# Shaping a minibinder against an AsnC-family regulator

The target is an AsnC-family transcriptional regulator from Streptomyces.

Target sequence: MAERVHVSRANAYARINRLVEDGVIRGFGARVDHERAGQGASAYITLKIVQNSWRTVREQLQALPGATHIALVSGDFDVLLLVHTPDNRALRELVLTRIQAIPEVLSTRTLLVFEETDLGPRPDRPAELA

Starting minibinder: SNEIYLKATEEDPESVYRVIDKVKRILRELFGDLDFDLERDGDYYYLTSEKDDEELLITTEVEFYLEDDGSIEVKGVTDVKRN

Modelled complex:
Amino acid sequence: MAERVHVSRANAYARINRLVEDGVIRGFGARVDHERAGQGASAYITLKIVQNSWRTVREQLQALPGATHIALVSGDFDVLLLVHTPDNRALRELVLTRIQAIPEVLSTRTLLVFEETDLGPRPDRPAELA
Amino acid sequence: SNEIYLKATEEDPESVYRVIDKVKRILRELFGDLDFDLERDGDYYYLTSEKDDEELLITTEVEFYLEDDGSIEVKGVTDVKRN
């Protein structure tokens, strides 16, 4: 009984800690926003892709509605993707259907976003706000 | 702020279970109908799920840590792989 949970627990803990230690994830918290004007669902998604397929995969990820940042990274995975969608149903469709339809994507890992702070553009010129 | 960072007392496991239930609800919205296992080890709670259908293998692992001040730290991932 505890043996099954120990293996699963150790794997999850090691993977999450590496992402935090590498500076990929700064913290955790569920995003619960009772005032959802202009807000929706978001997730960080790591992807493992076929070797030498980055440009092909990037093109297909760029076409995803809700994709806002795409980075080619080093480490245990190849691509870091940030998505923002209108709601959780749209996020589910993107993760379970749209991304899985990309042949060069071998696997994905969705990082639960429990809290985020959006700093936006750094205001060094107030005219950017006008 | 819209955190699920809920205060729980050390003598009130119901508070921790409210946070866990909220996370379960979020996970079901994101990944569909999941069947969860929950285990407690001291101040840690581990929520796991494995859903293996004809198209996808979906594996979820979430850790909840009850801190001394009654707050709950949550860390979790969901993996998706084609069968």

Every structure and binding outcome here is predicted by computation, not measured.

## 1. Asn2→Asp, Glu39→Ala, Asp79→Pro

The binder's loop residue Asn2 touches target Val32, Glu39 in strand 1 has no steady partner, and Asp79 in strand 4 forms a salt bridge with target Arg109. What does changing all three do?

Result: The mutant scores far below the starting design and cannot be placed reliably. Proline may disrupt the strand, but no change is isolated.

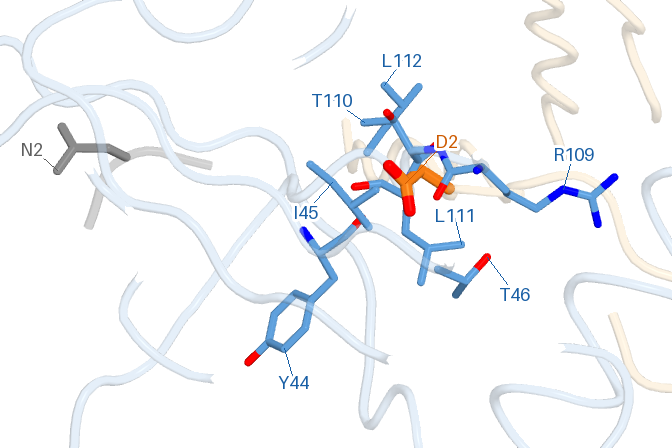
Asn2→Asp, with target Thr46, Arg109 and Leu112 among the residues drawn; old side chains are gray, new ones orange and target residues blue. Here and below, any dashes link polar atoms that lie close in one sampled model; a bond that most other predictions lack is treated as absent in the text.

## 2. Glu61→Ile

Glu61, in strand 3, rests against target Ala12. How does a hydrophobic replacement fare?

Result: Predicted binding is essentially unchanged. Isoleucine also reaches target Val7, apparently to little benefit.

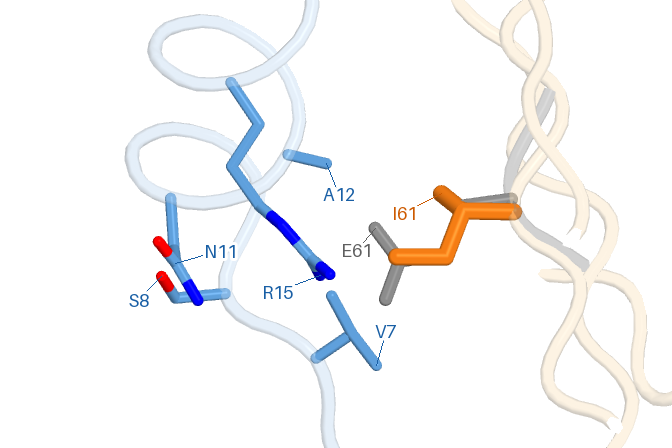
Glu61→Ile beside target Val7 and Ala12.

## 3. Asn2→Tyr

What happens when an aromatic ring replaces Asn2 beside target Val32?

Result: The change is predicted to diminish binding. The binder's placement becomes uncertain, so contacts offer no explanation.

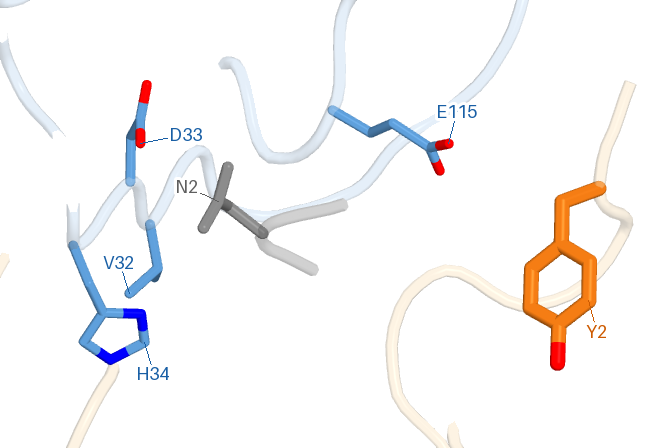
Asn2→Tyr, overlaid near target Val32 and Asp33.

## 4. Glu29→Thr

Glu29, in the binder's helix, hydrogen-bonds to target Asn88 and, through its backbone, to target Arg92. Can threonine stand in?

Result: This is a poorer predicted binder, with no dependable docking. Threonine may be too short to reach Asn88, and it is less suited to helices.

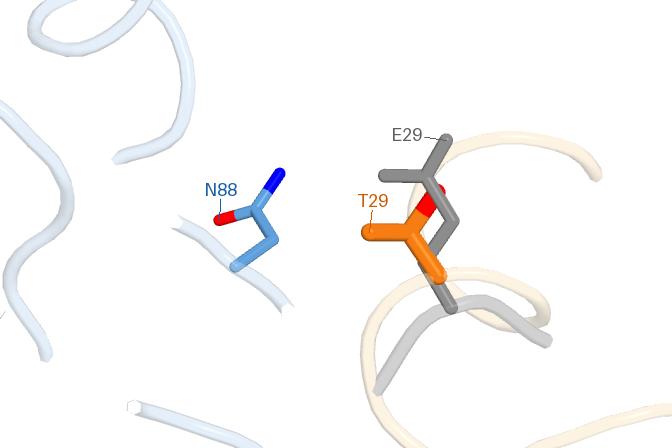
Glu29→Thr beside target Asn88.

## 5. Gly76→Ser

Gly76, in strand 4, only grazes target Ile16, Phe28, Leu111 and Leu112. What does a small side chain do here?

Result: The mutant is predicted to bind far better and becomes the incumbent. Ser76 meets target Leu112 and the binder shifts, with its Tyr46, Glu61 and Lys75 leaving target Arg9, Ala12 and Ile16, respectively. The gain may reflect this repositioning more than serine's own contact.

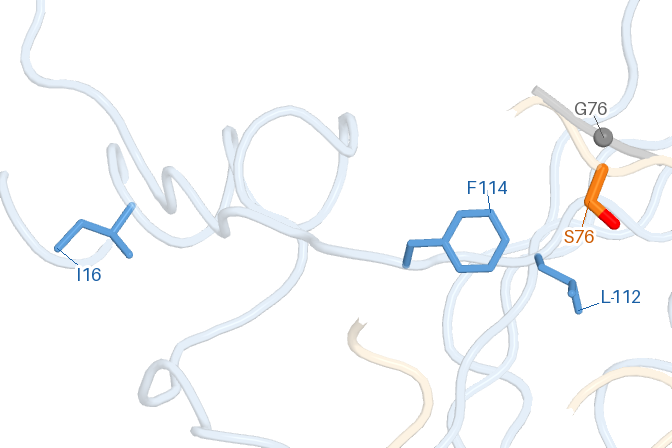
Gly76→Ser with target Ile16, Leu112 and Phe114.

## 6. Phe31→Arg, Leu56→Ala, Ser76→His

Helix residue Phe31 contacts target Leu96 and Thr110, Leu56 in strand 3 meets target Leu96 and Gln100, and Ser76 touches target Leu112. How do these replacements combine?

Result: The mutant scores far below the incumbent, and its position is unresolved. Lost hydrophobic packing or crowding by histidine could each contribute.

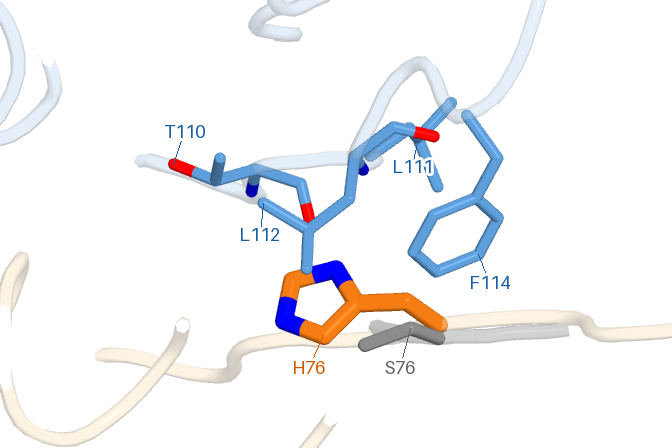
Ser76→His, overlaid near target Thr110, Leu112 and Phe114.

## 7. Asp79→Asn

Asp79 pairs with target Arg109. What follows from keeping its shape but removing its charge?

Result: Predicted binding is worse. Asparagine stays against Arg109 and hydrogen-bonds to the backbone of target Thr108, which apparently does not repay the lost salt bridge.

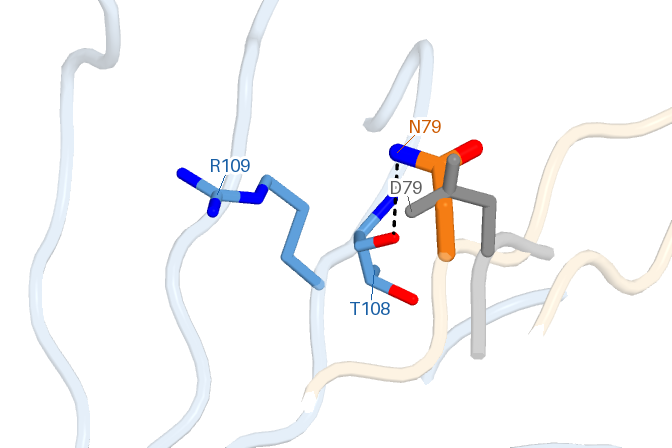
Asp79→Asn with target Thr108 and Arg109.

## 8. Ile26→Leu, Leu56→Arg, Arg82→Lys

Helix residue Ile26 brushes target Asn88 and Leu112, while Leu56 contacts target Leu96 and Gln100. Arg82, in strand 4, hydrogen-bonds to the target backbone at Gln100, Pro103 and Val105. What does this trio do?

Result: The mutant is a poorer predicted binder. Leu26 meets target Leu112, Arg56 bonds to the backbone of target Leu96, and Lys82 bonds to target Ile102 in place of Pro103. The binder shifts and its Ile58 leaves Leu96, a possible cost that cannot be assigned to one change.

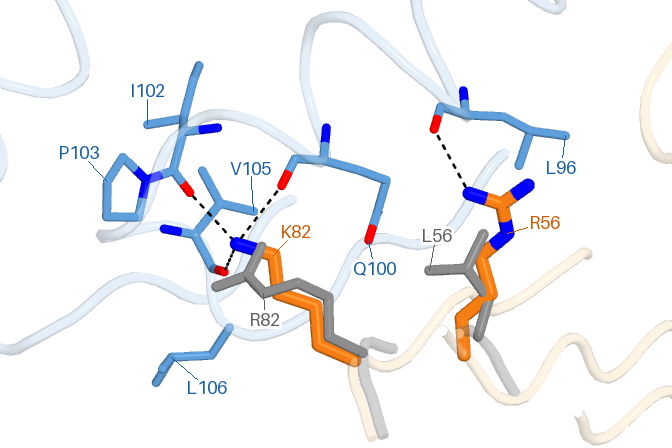
Arg82→Lys and Leu56→Arg with target Leu96, Gln100, Ile102 and Val105.

## 9. Val74→Phe

Val74, in strand 4, lies against target Phe114. How does ring against ring compare?

Result: The mutant scores below the incumbent. Phe74 keeps the contact, but the binder moves, suggesting that the extra bulk is awkward to accommodate.

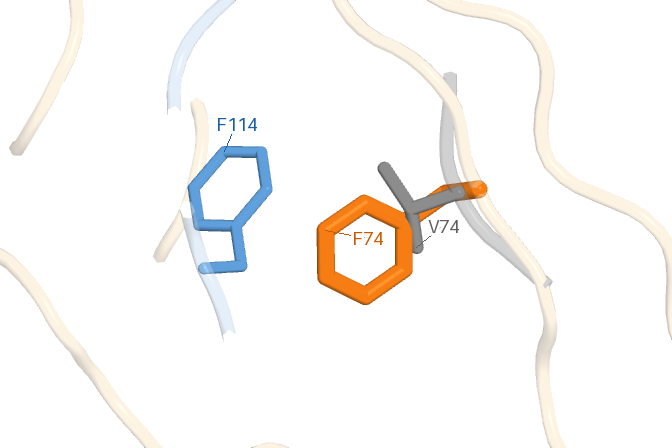
Val74→Phe beside target Phe114.

## 10. Phe31→Arg

Phe31 sits against target Leu96 and Thr110. What does arginine do on its own?

Result: It is predicted to diminish binding greatly. Arg31 merely skims target Arg92. Binder Ser76 trades packing against target Leu112 for a backbone hydrogen bond, while binder Leu56 and Arg82 lose target Leu96 and Pro103, respectively. A positive charge probably suits this largely nonpolar patch poorly, which could account for much of mutant 6's drop.

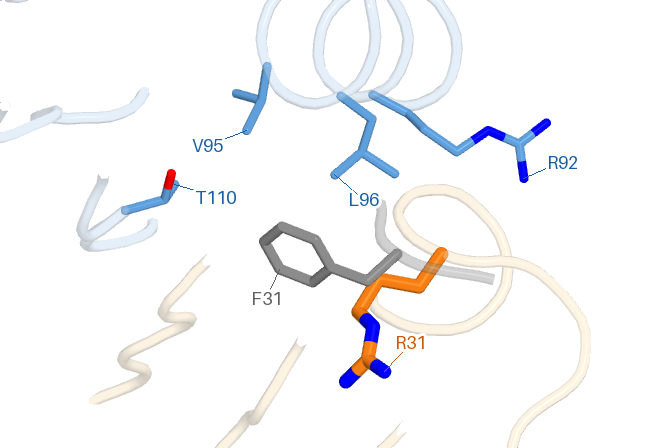
Phe31→Arg with target Arg92, Leu96 and Thr110.

## 11. Arg82→Val

Arg82 reaches the target backbone at Gln100, Pro103 and Val105. What if it is short and nonpolar?

Result: The mutant is predicted to bind far worse. Valine scarcely reaches target Gln100 and Leu106, and its side chain cannot donate hydrogen bonds, the likely reason for the loss.

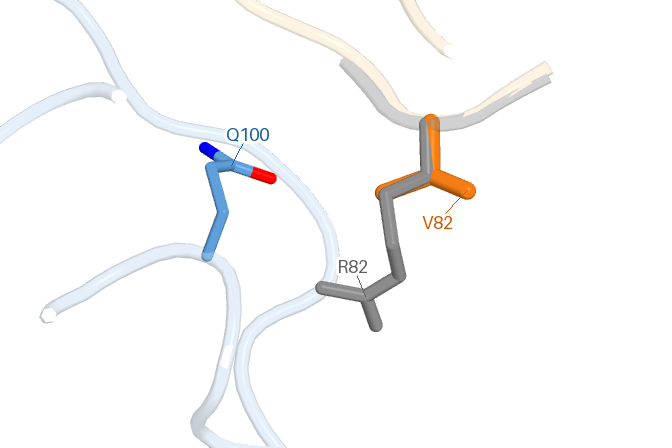
Arg82→Val near target Gln100.

## 12. Glu3→Asp

Loop residue Glu3 lightly touches target Phe114. Does a shorter acid matter?

Result: The mutant scores level with the incumbent. Aspartate is just as peripheral, and a new contact between binder Tyr5 and target Glu115 brings no evident gain.

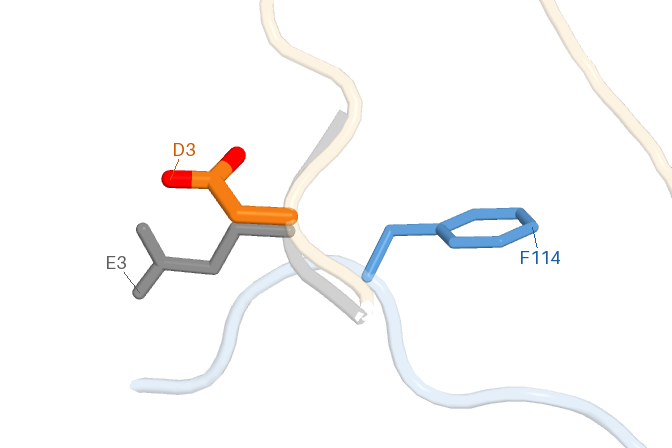
Glu3→Asp near target Phe114.

## 13. Asp79→Tyr

What happens when Asp79, the partner of target Arg109, becomes aromatic?

Result: Predicted binding holds steady. Tyrosine lies against target Ser107 and Arg109, so its broad ring may make up for the salt bridge where asparagine does not.

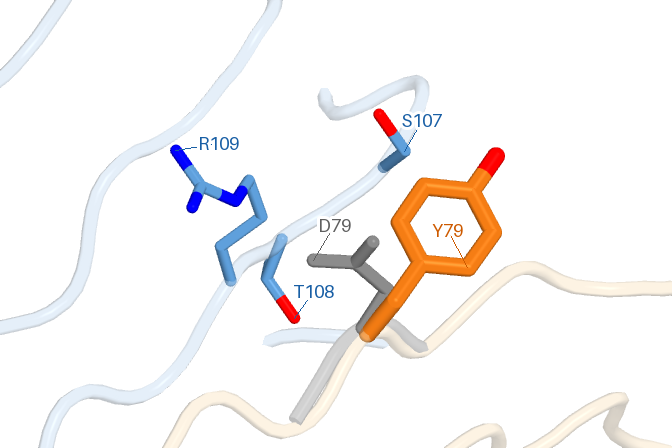
Asp79→Tyr with target Ser107 and Arg109.

## 14. Leu30→Gln, Phe31→Ile, Ser76→His

Helix residue Leu30 contacts target Asn88, Leu91 and Leu112. Phe31 meets target Leu96 and Thr110, and Ser76 touches target Leu112. How does this combination fare?

Result: It is a much poorer predicted binder, without a trustworthy placement. Weakened hydrophobic packing is plausible, though His76, shared with mutant 6, is also a suspect.

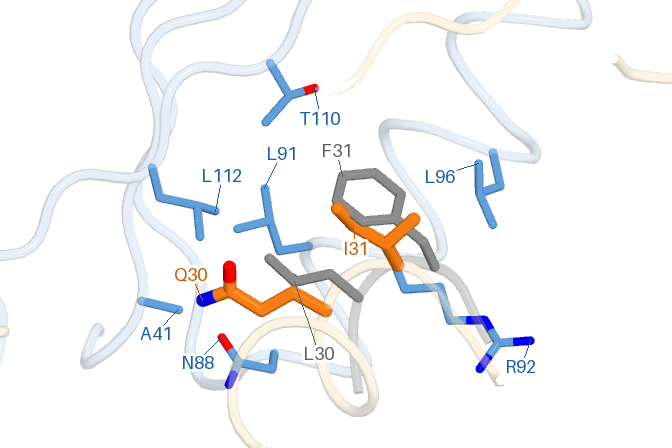
Leu30→Gln and Phe31→Ile, overlaid near target Leu91, Leu96 and Leu112.

## 15. Leu30→Val

What if Leu30, among target Asn88, Leu91 and Leu112, shrinks but stays hydrophobic?

Result: The change is predicted to boost binding and is carried forward. Valine keeps the same partners, while binder Ser76 loses target Leu112. The contacts do not explain the gain, though the smaller side chain may fit more easily.

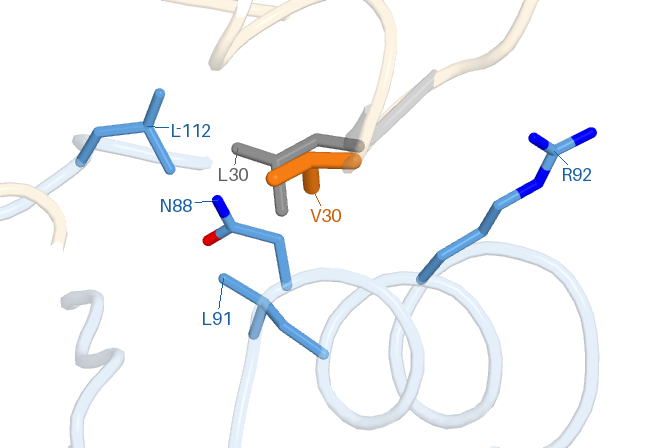
Leu30→Val with target Asn88, Leu91 and Leu112.

## 16. Asn2→Gln, Ile58→Ala, Val80→Ile

Asn2 now hydrogen-bonds to target Asn88, and Ile58 in strand 3 touches target Leu96. Val80, in strand 4, contacts target Leu96 and Gln100 and pairs its backbone with target Thr108. What does resizing all three do?

Result: The mutant is predicted to bind worse. Gln2 only skims target Phe114 and Glu115, while Ile80 keeps Gln100 and Thr108. The binder shifts and its Phe31 gains target Leu112, but its positions 56, 58 and 80 all lose Leu96, which may be the main cost.

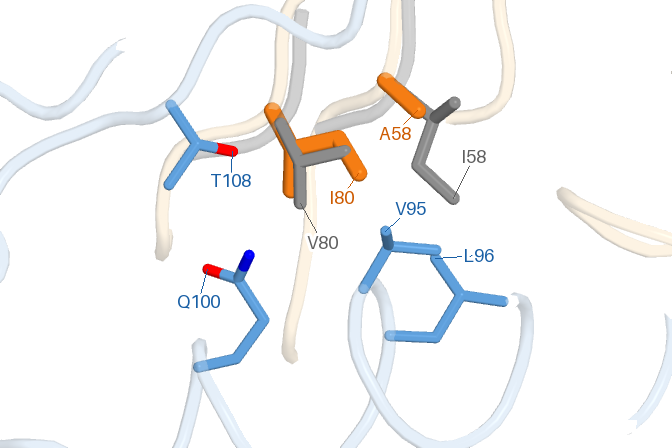
Val80→Ile and Ile58→Ala with target Leu96, Gln100 and Thr108.

## 17. Glu3→Arg

Glu3 now lies near a like charge, target Glu35. What does reversing its charge do?

Result: Predicted binding stays about the same. Arginine forms a salt bridge with Glu35, but a pair on a probably exposed, mobile loop may be worth little.

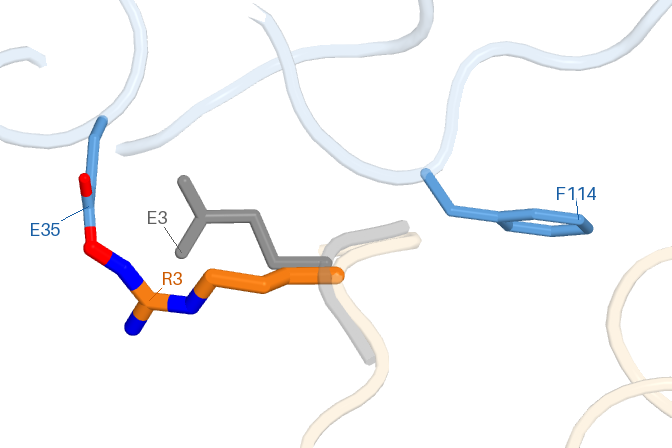
Glu3→Arg with target Glu35 and Phe114.

## 18. Ile58→Val

Ile58 rests on target Leu96. Does trimming one carbon matter?

Result: The mutant scores on a par with the incumbent. Valine hardly reaches Leu96, and the backbone of binder Ser1 gains a hydrogen bond to target Gln39. Neighboring binder side chains may cover Leu96 well enough.

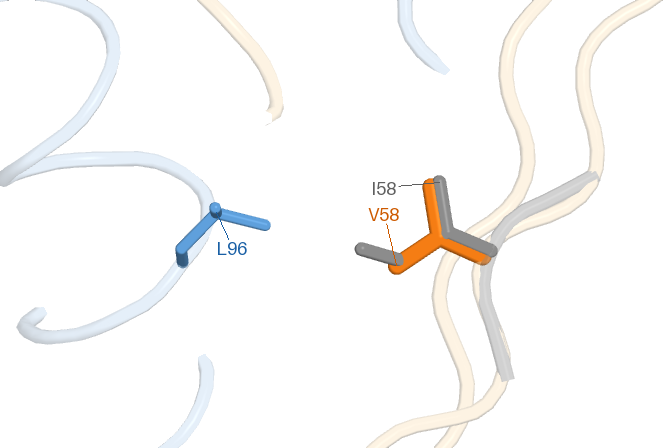
Ile58→Val beside target Leu96.

## 19. Leu27→Tyr, Asp35→Pro, Ser76→Gly

Helix residue Leu27 grazes target Leu112, loop residue Asp35 has no steady partner, and Ser76 now touches target Phe114. What do these changes do together?

Result: The mutant is a better predicted binder and becomes the incumbent. Tyr27 settles against target Leu112, Pro35 has no lasting target contact, and Gly76 brushes target Thr110 and Leu111. The binder shifts, bringing its Phe31 onto Leu112 and its Lys75 back to target Ile16. Fuller coverage of Leu112 may help, but no change is isolated. Serine's earlier advantage may depend on its surroundings.

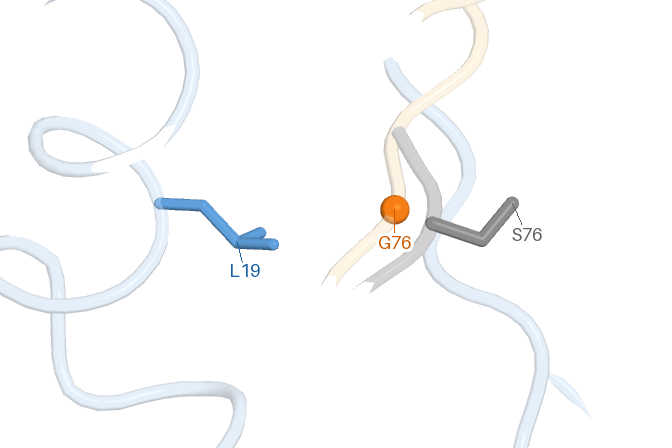
Ser76→Gly with target Leu19.

## What this target wants

Mutant 19 is the overall best, with a confidently modelled interface, and is predicted to bind far better than the start. It carries Leu27→Tyr, Leu30→Val and Asp35→Pro, with position 76 back to glycine.

Final minibinder: SNEIYLKATEEDPESVYRVIDKVKRIYREVFGDLPFDLERDGDYYYLTSEKDDEELLITTEVEFYLEDDGSIEVKGVTDVKRN

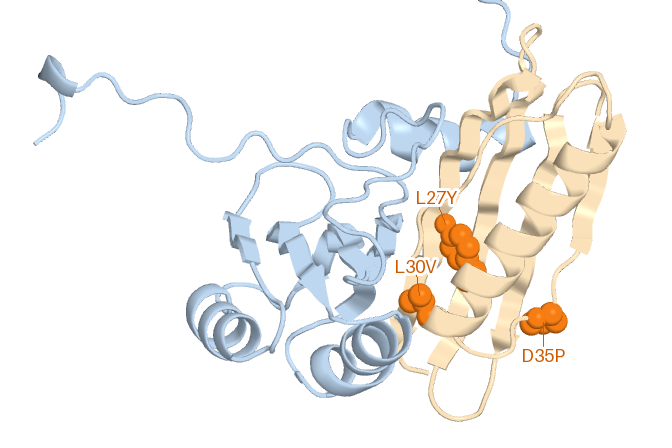
The final complex, with the target pale blue, the binder pale orange and side chains that differ from the start as orange spheres.

The predictions favor a binder strand whose Thr78 and Val80 pair backbones with target Thr110 and Thr108. Along that strand they favor a compact Val74 against target Phe114, a small residue at 76, aspartate or tyrosine at 79 against target Arg109, and a long hydrogen-bond donor, Arg82, reaching the target backbone around Gln100 to Val105.

Beside this, they favor hydrophobic packing: binder Tyr27, Val30 and Phe31 around target Leu112, and binder Leu56, Ile58 and Val80 over target Leu96. Binder Glu29 adds a hydrogen bond to target Asn88.

Above all, the predictions argue against arginine at binder position 31 and valine at 82. They also disfavor tyrosine at 2, threonine at 29, phenylalanine at 74 and asparagine at 79. Extra contacts from binder positions 3 and 61 bring no predicted gain.